Student: A glutamate in a loop of this inorganic pyrophosphatase, from the Terrabacteria group, meets an arginine, a lysine and a serine of an antibody Fv.

The target sequence is MNKRYWNFLNKLINEHPIVIDRPAGSHHPDFDDLVYPLDYGYLEGTYSMDGGGIDIWMGKSNQNTISGVLCIIDLKKSDSEIKIVFSCNDEEIKNLKEFHNSFSQAAIWIENPNL

The starting Fv is VH: EVQLQQSGAELVKPGASVKLSCTASGFDITDYSMHWVKQRPEQGLEWIGRIIPLRGETKYDPKFQGKATITADTSSNTAYLQLSSLTSEDTAVYYCARGNTMDYWGQGTTLTVSS VL: DIVLTQSQKFMSTSVGDRVSVTCKASQNINIFLAWYQQKPGQSPKALIYSASTRHSGVPDRFTGSGSGTDFTLTISNVQSEDLAEYFCQQAFASLSTFGGGTKLEIK

Here is the predicted structure of the unmutated complex.
């Protein structure tokens, strides 16, 4: 297991404020029938390849740790991203996998090995 | 050893400006956000704002917009707080702190604004 | 702004006691709450981050708990050197805020 990756991810989350810009229940801007199942936002002051902040899903469970990451290919945007999945139980993770494996997106789930 | 060394006490007249410094040793300020905190006698802590020195990005509490200017010089590993149009309300101890978790604090700089 | 309320401004205890300092957030901040100790005449010192994680060198008698909006700093086996003011701070939002502080007196 790559313990270093997950340690760095924990440090990243602790070092950056979280901005929720898509609350649970809100509609996806491009796909009106697609509803955000959880609070979704980004880590302020971080940068991904497209110049935006690193994205994070905030679960409703009392897990209180990084559940894992989603590695996503988006054919409409012609990009790939990781999304941090924080404080999510198995049902919530299933819903996020479905969210990111629909329309123009496909995703691989990588579970935090330190759970 | 991580240290934050702040500049010495200042006695200034109302209407003046002052620039306080915070020099880091034992780490590179480009790896952290650098924060400034105000404490008046017998009062709590007030967050002024922070800078991300790597990119020069700042955020301020609205109460300090127009009053405070936070800058950094990465070559000297130093963060700065400039306070303008000083009044008696600016008389306080000013702290710098490392990172979003504020794990290390400077010794504080006493600013006295006196007519 | 996220308001942090420490409803107890002053607390008095004895050496060997267990005391709890509370902090309530005006909105959900998950676990992104920190605790600081400030002894008279000194700079604040970091105790806890992420609600329950102790900083290196902080004694085991300091424990943090809570998530969401309700947080507690517990000091077990209080020592005379724990005479200080204790502050909570939220590191969740872009605009960081502090609680009003709780002064702990040792009888």
């Amino acid at each position: 297991m790559n313990k270093r990756y997950w340690n760095f991810l924990n440090k990243l989350i602790n070092e950056h404020p979280i901005v929720i810009d898509r609350p649970a229940g809100s509609h996806h801007p491009d796909f009106d029938d697609l509803v955000y199942p959880l609070d979704y936002g980004y880590l302020e002051g971080t940068y991904s390849m497209d110049g935006g902040g690193i994205d994070i899903w905030m679960g409703k469970s009392n897990q209180n740790t990084i559940s894992g990451v989603l590695c996503i290919i988006d054919l409409k945007k012609s990009d790939s991203e990781i999304k941090i999945v924080f404080s999510c139980n198995d049902e919530e993770i299933k819903n996020l996998k479905e969210f990111h494996n629909s329309f123009s997106q496909a995703a691989i789930w990588i579970e935090n090995p330190n759970l | 050893e991580v240290q934050l060394q702040q500049s010495g006490a200042e006695l200034v007249k109302p209407g003046a400006s002052v620039k306080l410094s915070c020099t880091a040793s034992g780490f590179d300020i480009t790896d952290y956000s650098m924060h400034w905190v105000k404490q008046r006698p017998e009062q709590g802590l007030e967050w002024i704002g922070r800078i991300i020195p790597l990119r020069g990005e700042t955020k301020y509490d609205p109460k300090f917009q127009g009053k405070a200017t936070i800058t950094a010089d990465t070559s000297s590993n130093t963060a700065y707080l400039q306070l303008s149009s000083l009044t008696s309300e600016d008389t306080a101890v000013y702290y710098c702190a490392r990172g979003n978790t504020m794990d290390y604090w400077g010794q504080g700089t006493t600013l006295t604004v006196s007519s | 702004d996220i308001v942090l309320t420490q409803s107890q401004k002053f607390m008095s205890t004895s050496v060997g006691d267990r005391v709890s300092v509370t902090c309530k957030a005006s909105q959900n901040i998950n676990i992104f709450l920190a605790w600081y100790q400030q002894k008279p005449g000194q700079s604040p010192k970091a105790l806890i981050y992420s609600a329950s994680t102790r900083h290196s060198g902080v004694p085991d008698r300091f424990t943090g708990s809570g998530s969401g909006t309700d947080f507690t700093l517990t000091i077990s086996n209080v020592q005379s050197e724990d005479l200080a003011e204790y502050f909570c701070q939220q590191a969740f939002a872009s605009l960081s805020t502090f609680g009003g502080g709780t002064k702990l007196e040792i009888k």

How do the two fit together?

Tutor: Every structure here is a computer prediction, and every outcome is calculated from its interface rather than measured. HC and LC mark the binder's heavy and light chains, numbered sequentially rather than by an antibody scheme. Your glutamate is target E44, which forms salt bridges with HC R50 and K59 and a hydrogen bond with LC S94. The third HC loop lies against target N14, E15 and P17, while LC side chains cover target I13, I18, M58 and F86.

Student: The first step is HC N100→L. The asparagine hydrogen-bonds to the backbone of target N14, bonds through its own backbone to E15, and rests against E15 and P17. What happens?

Tutor: The design ranks better and becomes the running best. Leucine gives up the bond to target N14, keeps the other contacts and adds H16. HC T101 now packs against and hydrogen-bonds to target E15, while HC S33 loses a hydrogen bond to it. A nonpolar side chain probably suits the histidine and proline rings better than an amide.

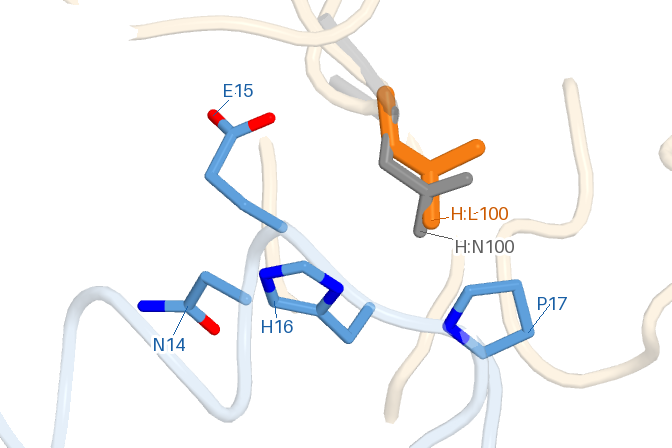
HC N100→L beside target N14, E15, H16 and P17, with the old side chain gray, the new one orange and the target blue. The close-ups each come from a single predicted structure, whose polar contacts are dashed; the text follows the consensus of the predictions, so the two can differ.

Student: What about HC K59→L, at the lysine paired with target E44?

Tutor: Predicted affinity decreases, so the lysine stays. Leucine only grazes target E44, and the missing charge pair is the likely cost.

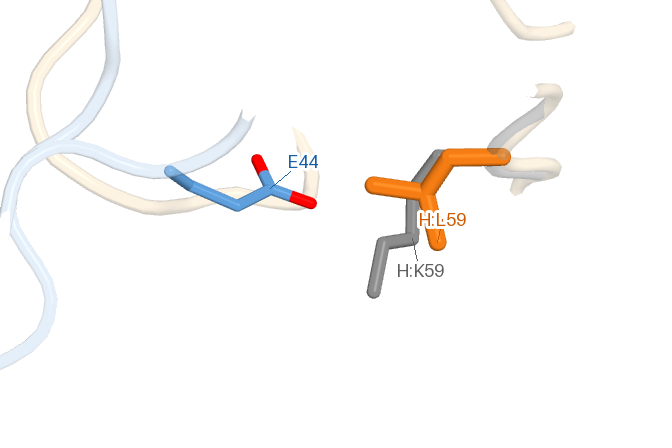
HC K59→L next to target E44.

Student: Next come HC L100→R and T101→V. The leucine covers target E15, H16 and P17, and the threonine touches N14 and hydrogen-bonds to E15.

Tutor: That is a large predicted loss. The complex cannot be placed reliably, so there are no new contacts to explain it. Valine lacks threonine's hydroxyl and arginine adds charge, and either could matter.

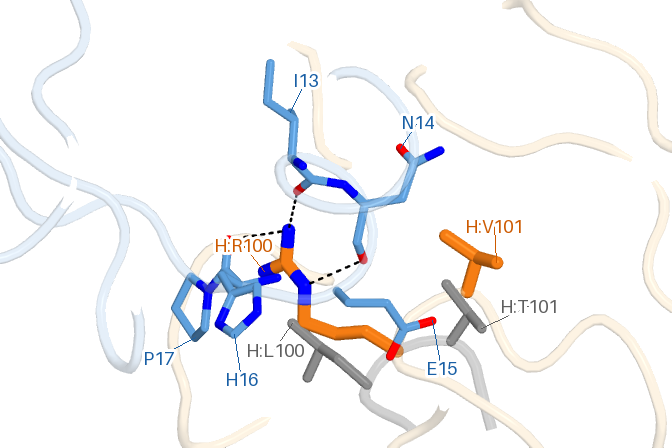
HC L100→R and T101→V along target I13 through P17.

Student: How do LC N30→Y and T53→I fare? The asparagine leans on target M58, and the threonine has no lasting contact.

Tutor: The modelled interface improves, and both are carried forward. Tyrosine still meets target M58 and reaches D39 with a hydrogen bond, while LC I53 stays clear of the target. That suggests the tyrosine is responsible, though this step doesn't separate them.

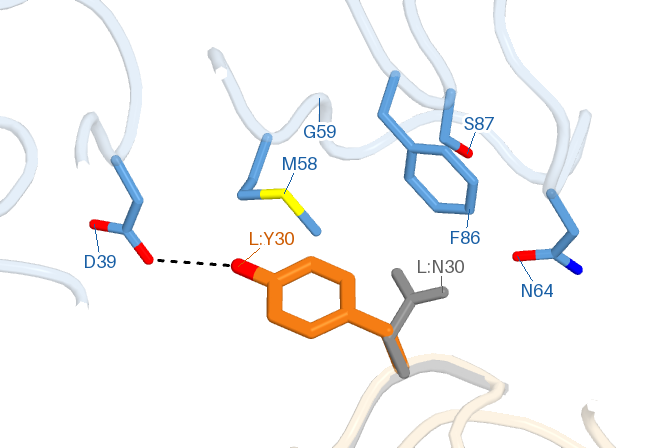
LC N30→Y among target D39, M58, G59, N64, F86 and S87.

Student: HC L100→R and T101→V now come up on this new running best, again replacing the residues that cover target N14 through P17. What is the result here?

Tutor: It ranks far worse, this time with a readable structure. Arginine packs along target E15, H16 and P17 without the backbone bond, and valine hardly reaches N14. HC S33 gains bonds to target E15, but HC R50 and K59 lose their salt bridges to E44. The pair seems to shift how the whole Fv sits.

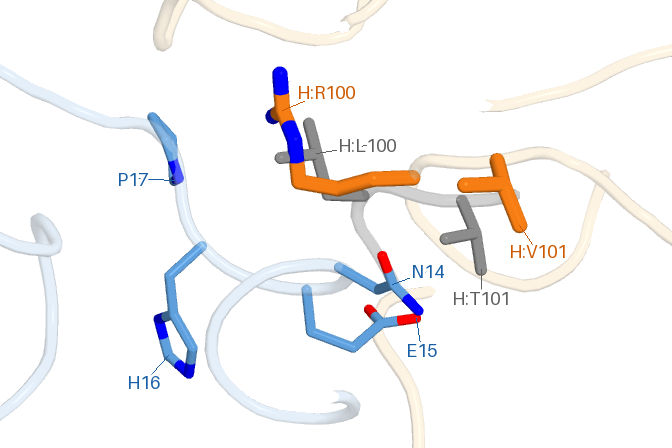
HC L100→R and T101→V with target N14, E15, H16 and P17.

Student: Take HC Y32→K and R55→L with LC F92→I and A93→I. HC Y32 has no stable contact, and HC R55 brushes target Y47. LC F92 packs against target I18 and pairs backbones with it, while LC A93 skims P17 and I18.

Tutor: The predicted effect is strongly negative, and no dependable arrangement emerges. Adjacent branched isoleucines might disturb the backbone pairing with target I18, but no single substitution can be blamed.

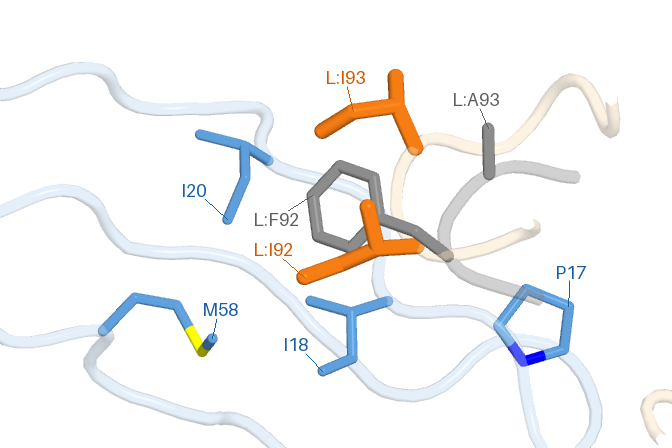
LC F92→I and A93→I near target P17, I18, I20 and M58.

Student: Another step combines HC R50→F with LC I31→R, Y49→L and F92→L. In that order, the old residues meet target E44, N64 and F86 together, N14, and I18.

Tutor: Predicted affinity decreases sharply, and the Fv's position becomes uncertain. Phenylalanine cannot replace the salt bridge to target E44, which is one plausible cost among several.

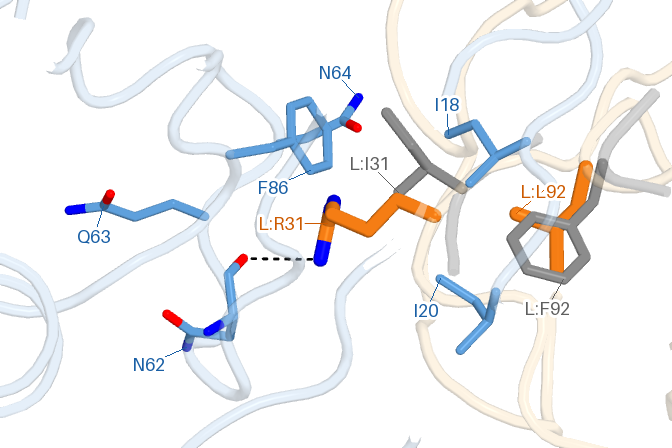
LC I31→R and F92→L with target I18, I20, N62, Q63, N64 and F86.

Student: And HC R50→M with G99→A? The arginine pairs with target E44, and the glycine just reaches E15.

Tutor: This ranks worse. Methionine makes no lasting contact, and alanine touches target E15 as lightly as glycine does. The lost salt bridge is the simpler explanation, although alanine could also strain its loop.

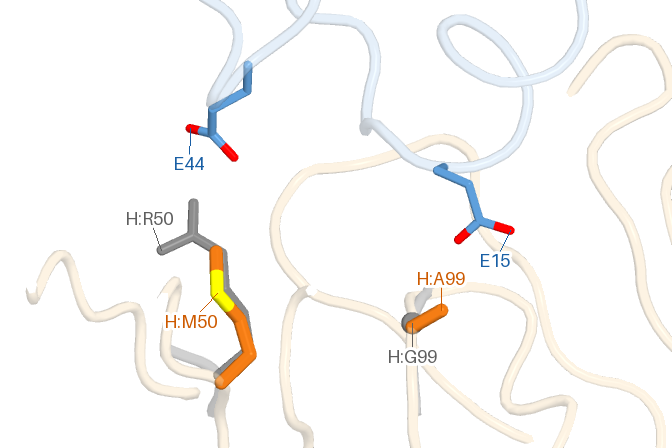
HC R50→M and G99→A with target E15 and E44.

Student: What follows from HC Y32→L, I52→R and G99→R plus LC I31→E? HC Y32 has no steady partner, HC I52 lies on target G45, HC G99 grazes target E15, and LC I31 meets target N64 and F86.

Tutor: A large predicted loss follows, with no trustworthy geometry to account for it. An arginine may be hard to fit where a glycine sits, but that is conjecture.

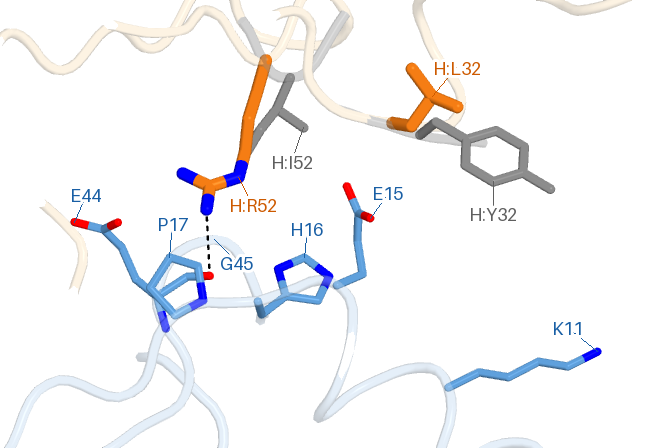
HC I52→R and Y32→L near target K11, E15, H16, P17, E44 and G45.

Student: Consider HC L100→F with LC Y49→F. The leucine spans target E15 to P17, and the framework tyrosine rests on target N14.

Tutor: The ranking is essentially unchanged, so neither is kept. Each phenylalanine reproduces its predecessor's contacts. HC position 100 apparently has room for a larger nonpolar group, and the hydroxyl of LC Y49 looks dispensable.

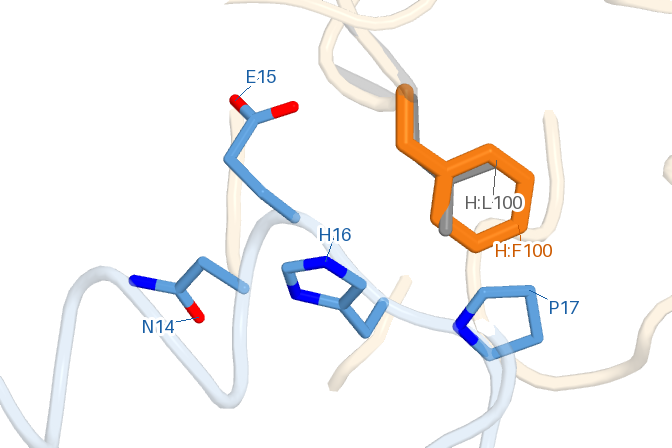
HC L100→F against target N14, E15, H16 and P17.

Student: Then HC L100→E, at that same patch, comes with LC F92→M, where the ring lies on target I18.

Tutor: The modelled interface deteriorates greatly. Methionine keeps the packing and backbone bond at target I18. Glutamate keeps its backbone bond to target E15 but loses H16, and HC T101 stops packing against N14 and E15. Repulsion between the new carboxylate and target E15 is a reasonable suspect, though losing the aromatic ring may contribute.

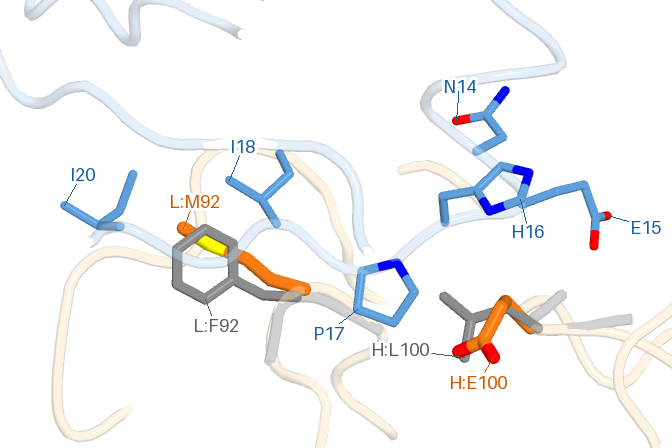
HC L100→E and LC F92→M beside target N14 through I18 and I20.

Student: What of HC I52→R and G99→N with LC Y30→M and S94→K? The HC residues touch target G45 and, faintly, E15. The tyrosine meets target D39 and M58, and the serine hydrogen-bonds to E44.

Tutor: The design ranks far worse and has no reliable placement, leaving the cause open. More long cationic side chains might overcrowd the surroundings of target E44 and G45.

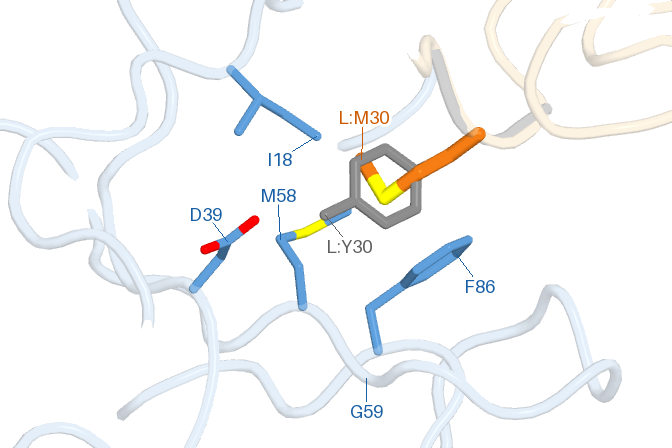
LC Y30→M, overlaid on the earlier design's pose, with target I18, D39, M58, G59 and F86.

Student: How does HC T101→N do alone? The threonine packs against target N14 and E15 and hydrogen-bonds to the latter.

Tutor: Predicted affinity holds about level, and threonine stays. Asparagine bonds to the backbone of target N14 instead. HC Y32, LC Y30 and LC I31 gain packing on target E15, D39 and N62 respectively. Meanwhile HC L100 loses its backbone bond, and LC Y49 and S50 lose their hold on target N14. The exchanges seem to cancel.

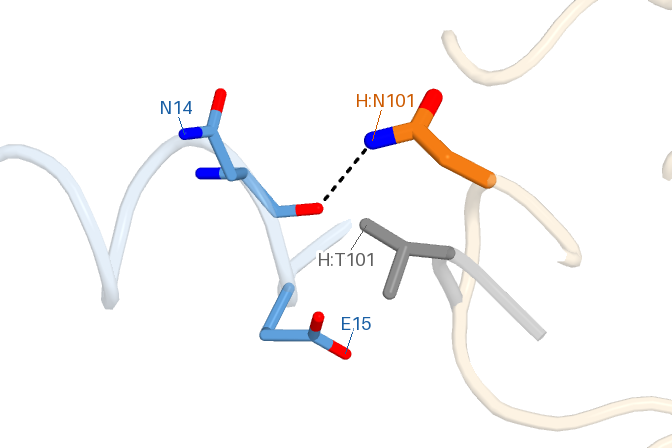
HC T101→N beside target N14 and E15.

Student: LC H55→Y replaces a histidine with no consistent target contact. What does it do?

Tutor: The predicted effect is about neutral, and the running best stands. Tyrosine finds no partner on the target either, which probably explains it.

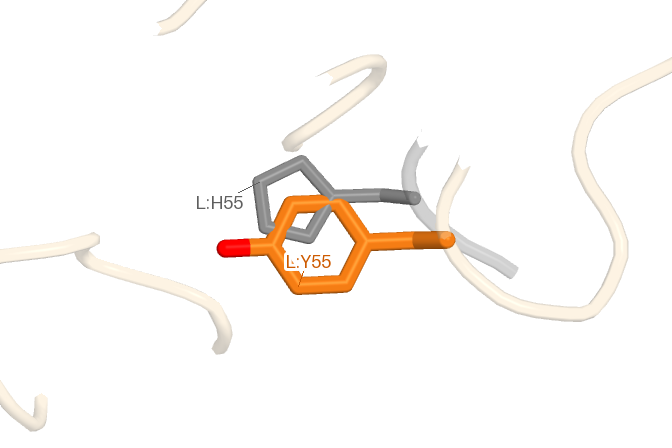
LC H55→Y, with no target residue near enough to draw.

Student: And LC Y30→K, where tyrosine hydrogen-bonds to target D39 and lies against M58?

Tutor: It is a predicted loss. Lysine retains the contact with target M58 but forms no bond to D39, despite its opposite charge. This single substitution suggests that tyrosine's rigid ring and hydroxyl fit here better than a flexible cation.

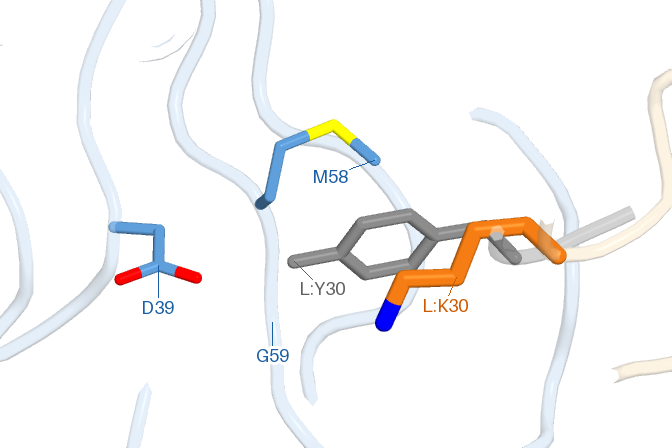
LC Y30→K with target D39, M58 and G59.

Student: Now LC Y30→L is paired with A93→W. The tyrosine has those same contacts, and the alanine lightly touches target P17 and I18.

Tutor: Predicted affinity decreases steeply, and the modelled complex is too uncertain to read. Leucine cannot bond to target D39 through its side chain, and tryptophan may be too bulky for alanine's space. Their shares are unknown.

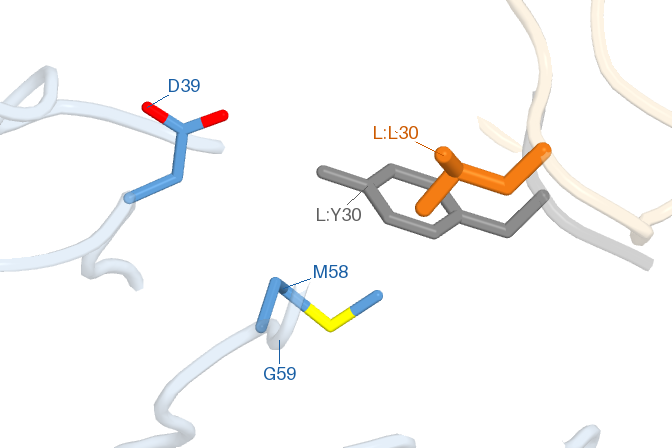
LC Y30→L near target D39, M58 and G59.

Student: What about LC I31→N, H55→Y, S94→T and L95→P? The isoleucine rests on target N64 and F86, the serine bonds to E44, and the histidine and leucine have no steady contacts.

Tutor: This is a predicted gain, and all four join the running best. LC N31 leaves target F86 but stays against N64 and hydrogen-bonds to its backbone. LC T94 keeps the bond to target E44, while LC Y55 and P95 make no lasting contact. Elsewhere, LC Y30 gains a bond to the backbone of target G59 and packing on S87, HC K59 packs against target E44, and LC Y49 leaves target N14. The new backbone bonds may help, and proline may stiffen its loop, but the credit cannot be divided.

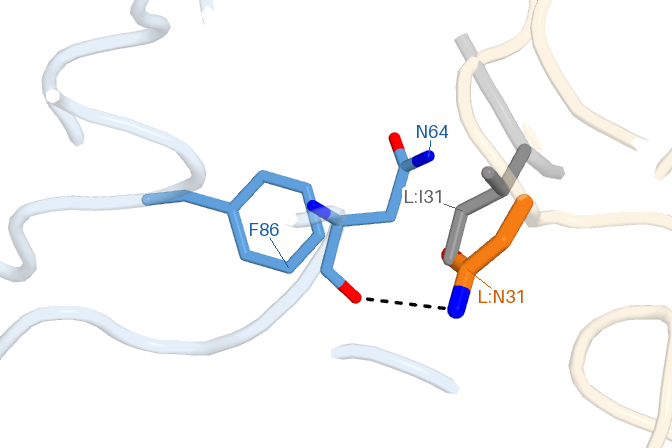
LC I31→N beside target N64 and F86.

Student: Which design comes out on top overall?

Tutor: That one, which ranks far better than the start. It carries HC N100→L and LC N30→Y, I31→N, T53→I, H55→Y, S94→T and L95→P.

Its sequence is VH: EVQLQQSGAELVKPGASVKLSCTASGFDITDYSMHWVKQRPEQGLEWIGRIIPLRGETKYDPKFQGKATITADTSSNTAYLQLSSLTSEDTAVYYCARGLTMDYWGQGTTLTVSS VL: DIVLTQSQKFMSTSVGDRVSVTCKASQNIYNFLAWYQQKPGQSPKALIYSASIRYSGVPDRFTGSGSGTDFTLTISNVQSEDLAEYFCQQAFATPSTFGGGTKLEIK

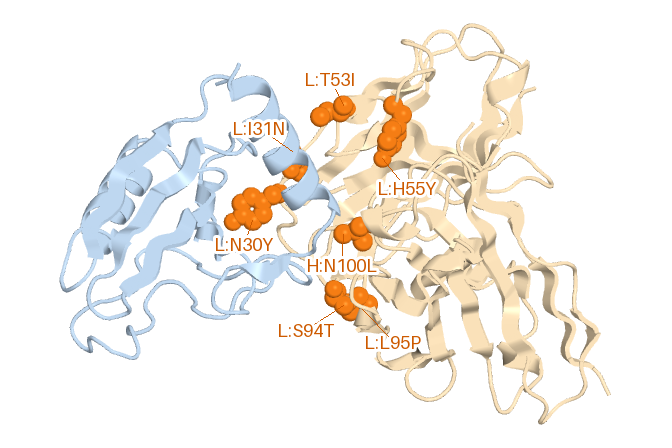
The whole final complex, with the target pale blue, the binder pale orange and side chains that differ from the start as orange spheres.

Student: So what does this target want from a binder?

Tutor: The predictions favor surrounding target E44 with positive charges at HC 50 and 59 and a small hydroxyl side chain at LC 94. Over target E15 to P17 they favor a nonpolar residue at HC 100, such as leucine, with a small polar threonine or asparagine at HC 101. They prefer tyrosine at LC 30, which ends up against target M58, F86 and S87 and bonded to the G59 backbone, and they accommodate asparagine at LC 31 facing target N64.

The best model also retains LC F32 and F92 over target I18, LC S50 at target N14, HC I52 on target G45, and HC R55 and E57 at target Y47, though none of these is tested alone.

The predictions argue against removing the charges around target E44 or putting lysine at LC 30. Charge at HC 100, replacements for HC G99 or LC F92, and bulk at LC 93 also look unfavorable, although that evidence comes only from combined substitutions.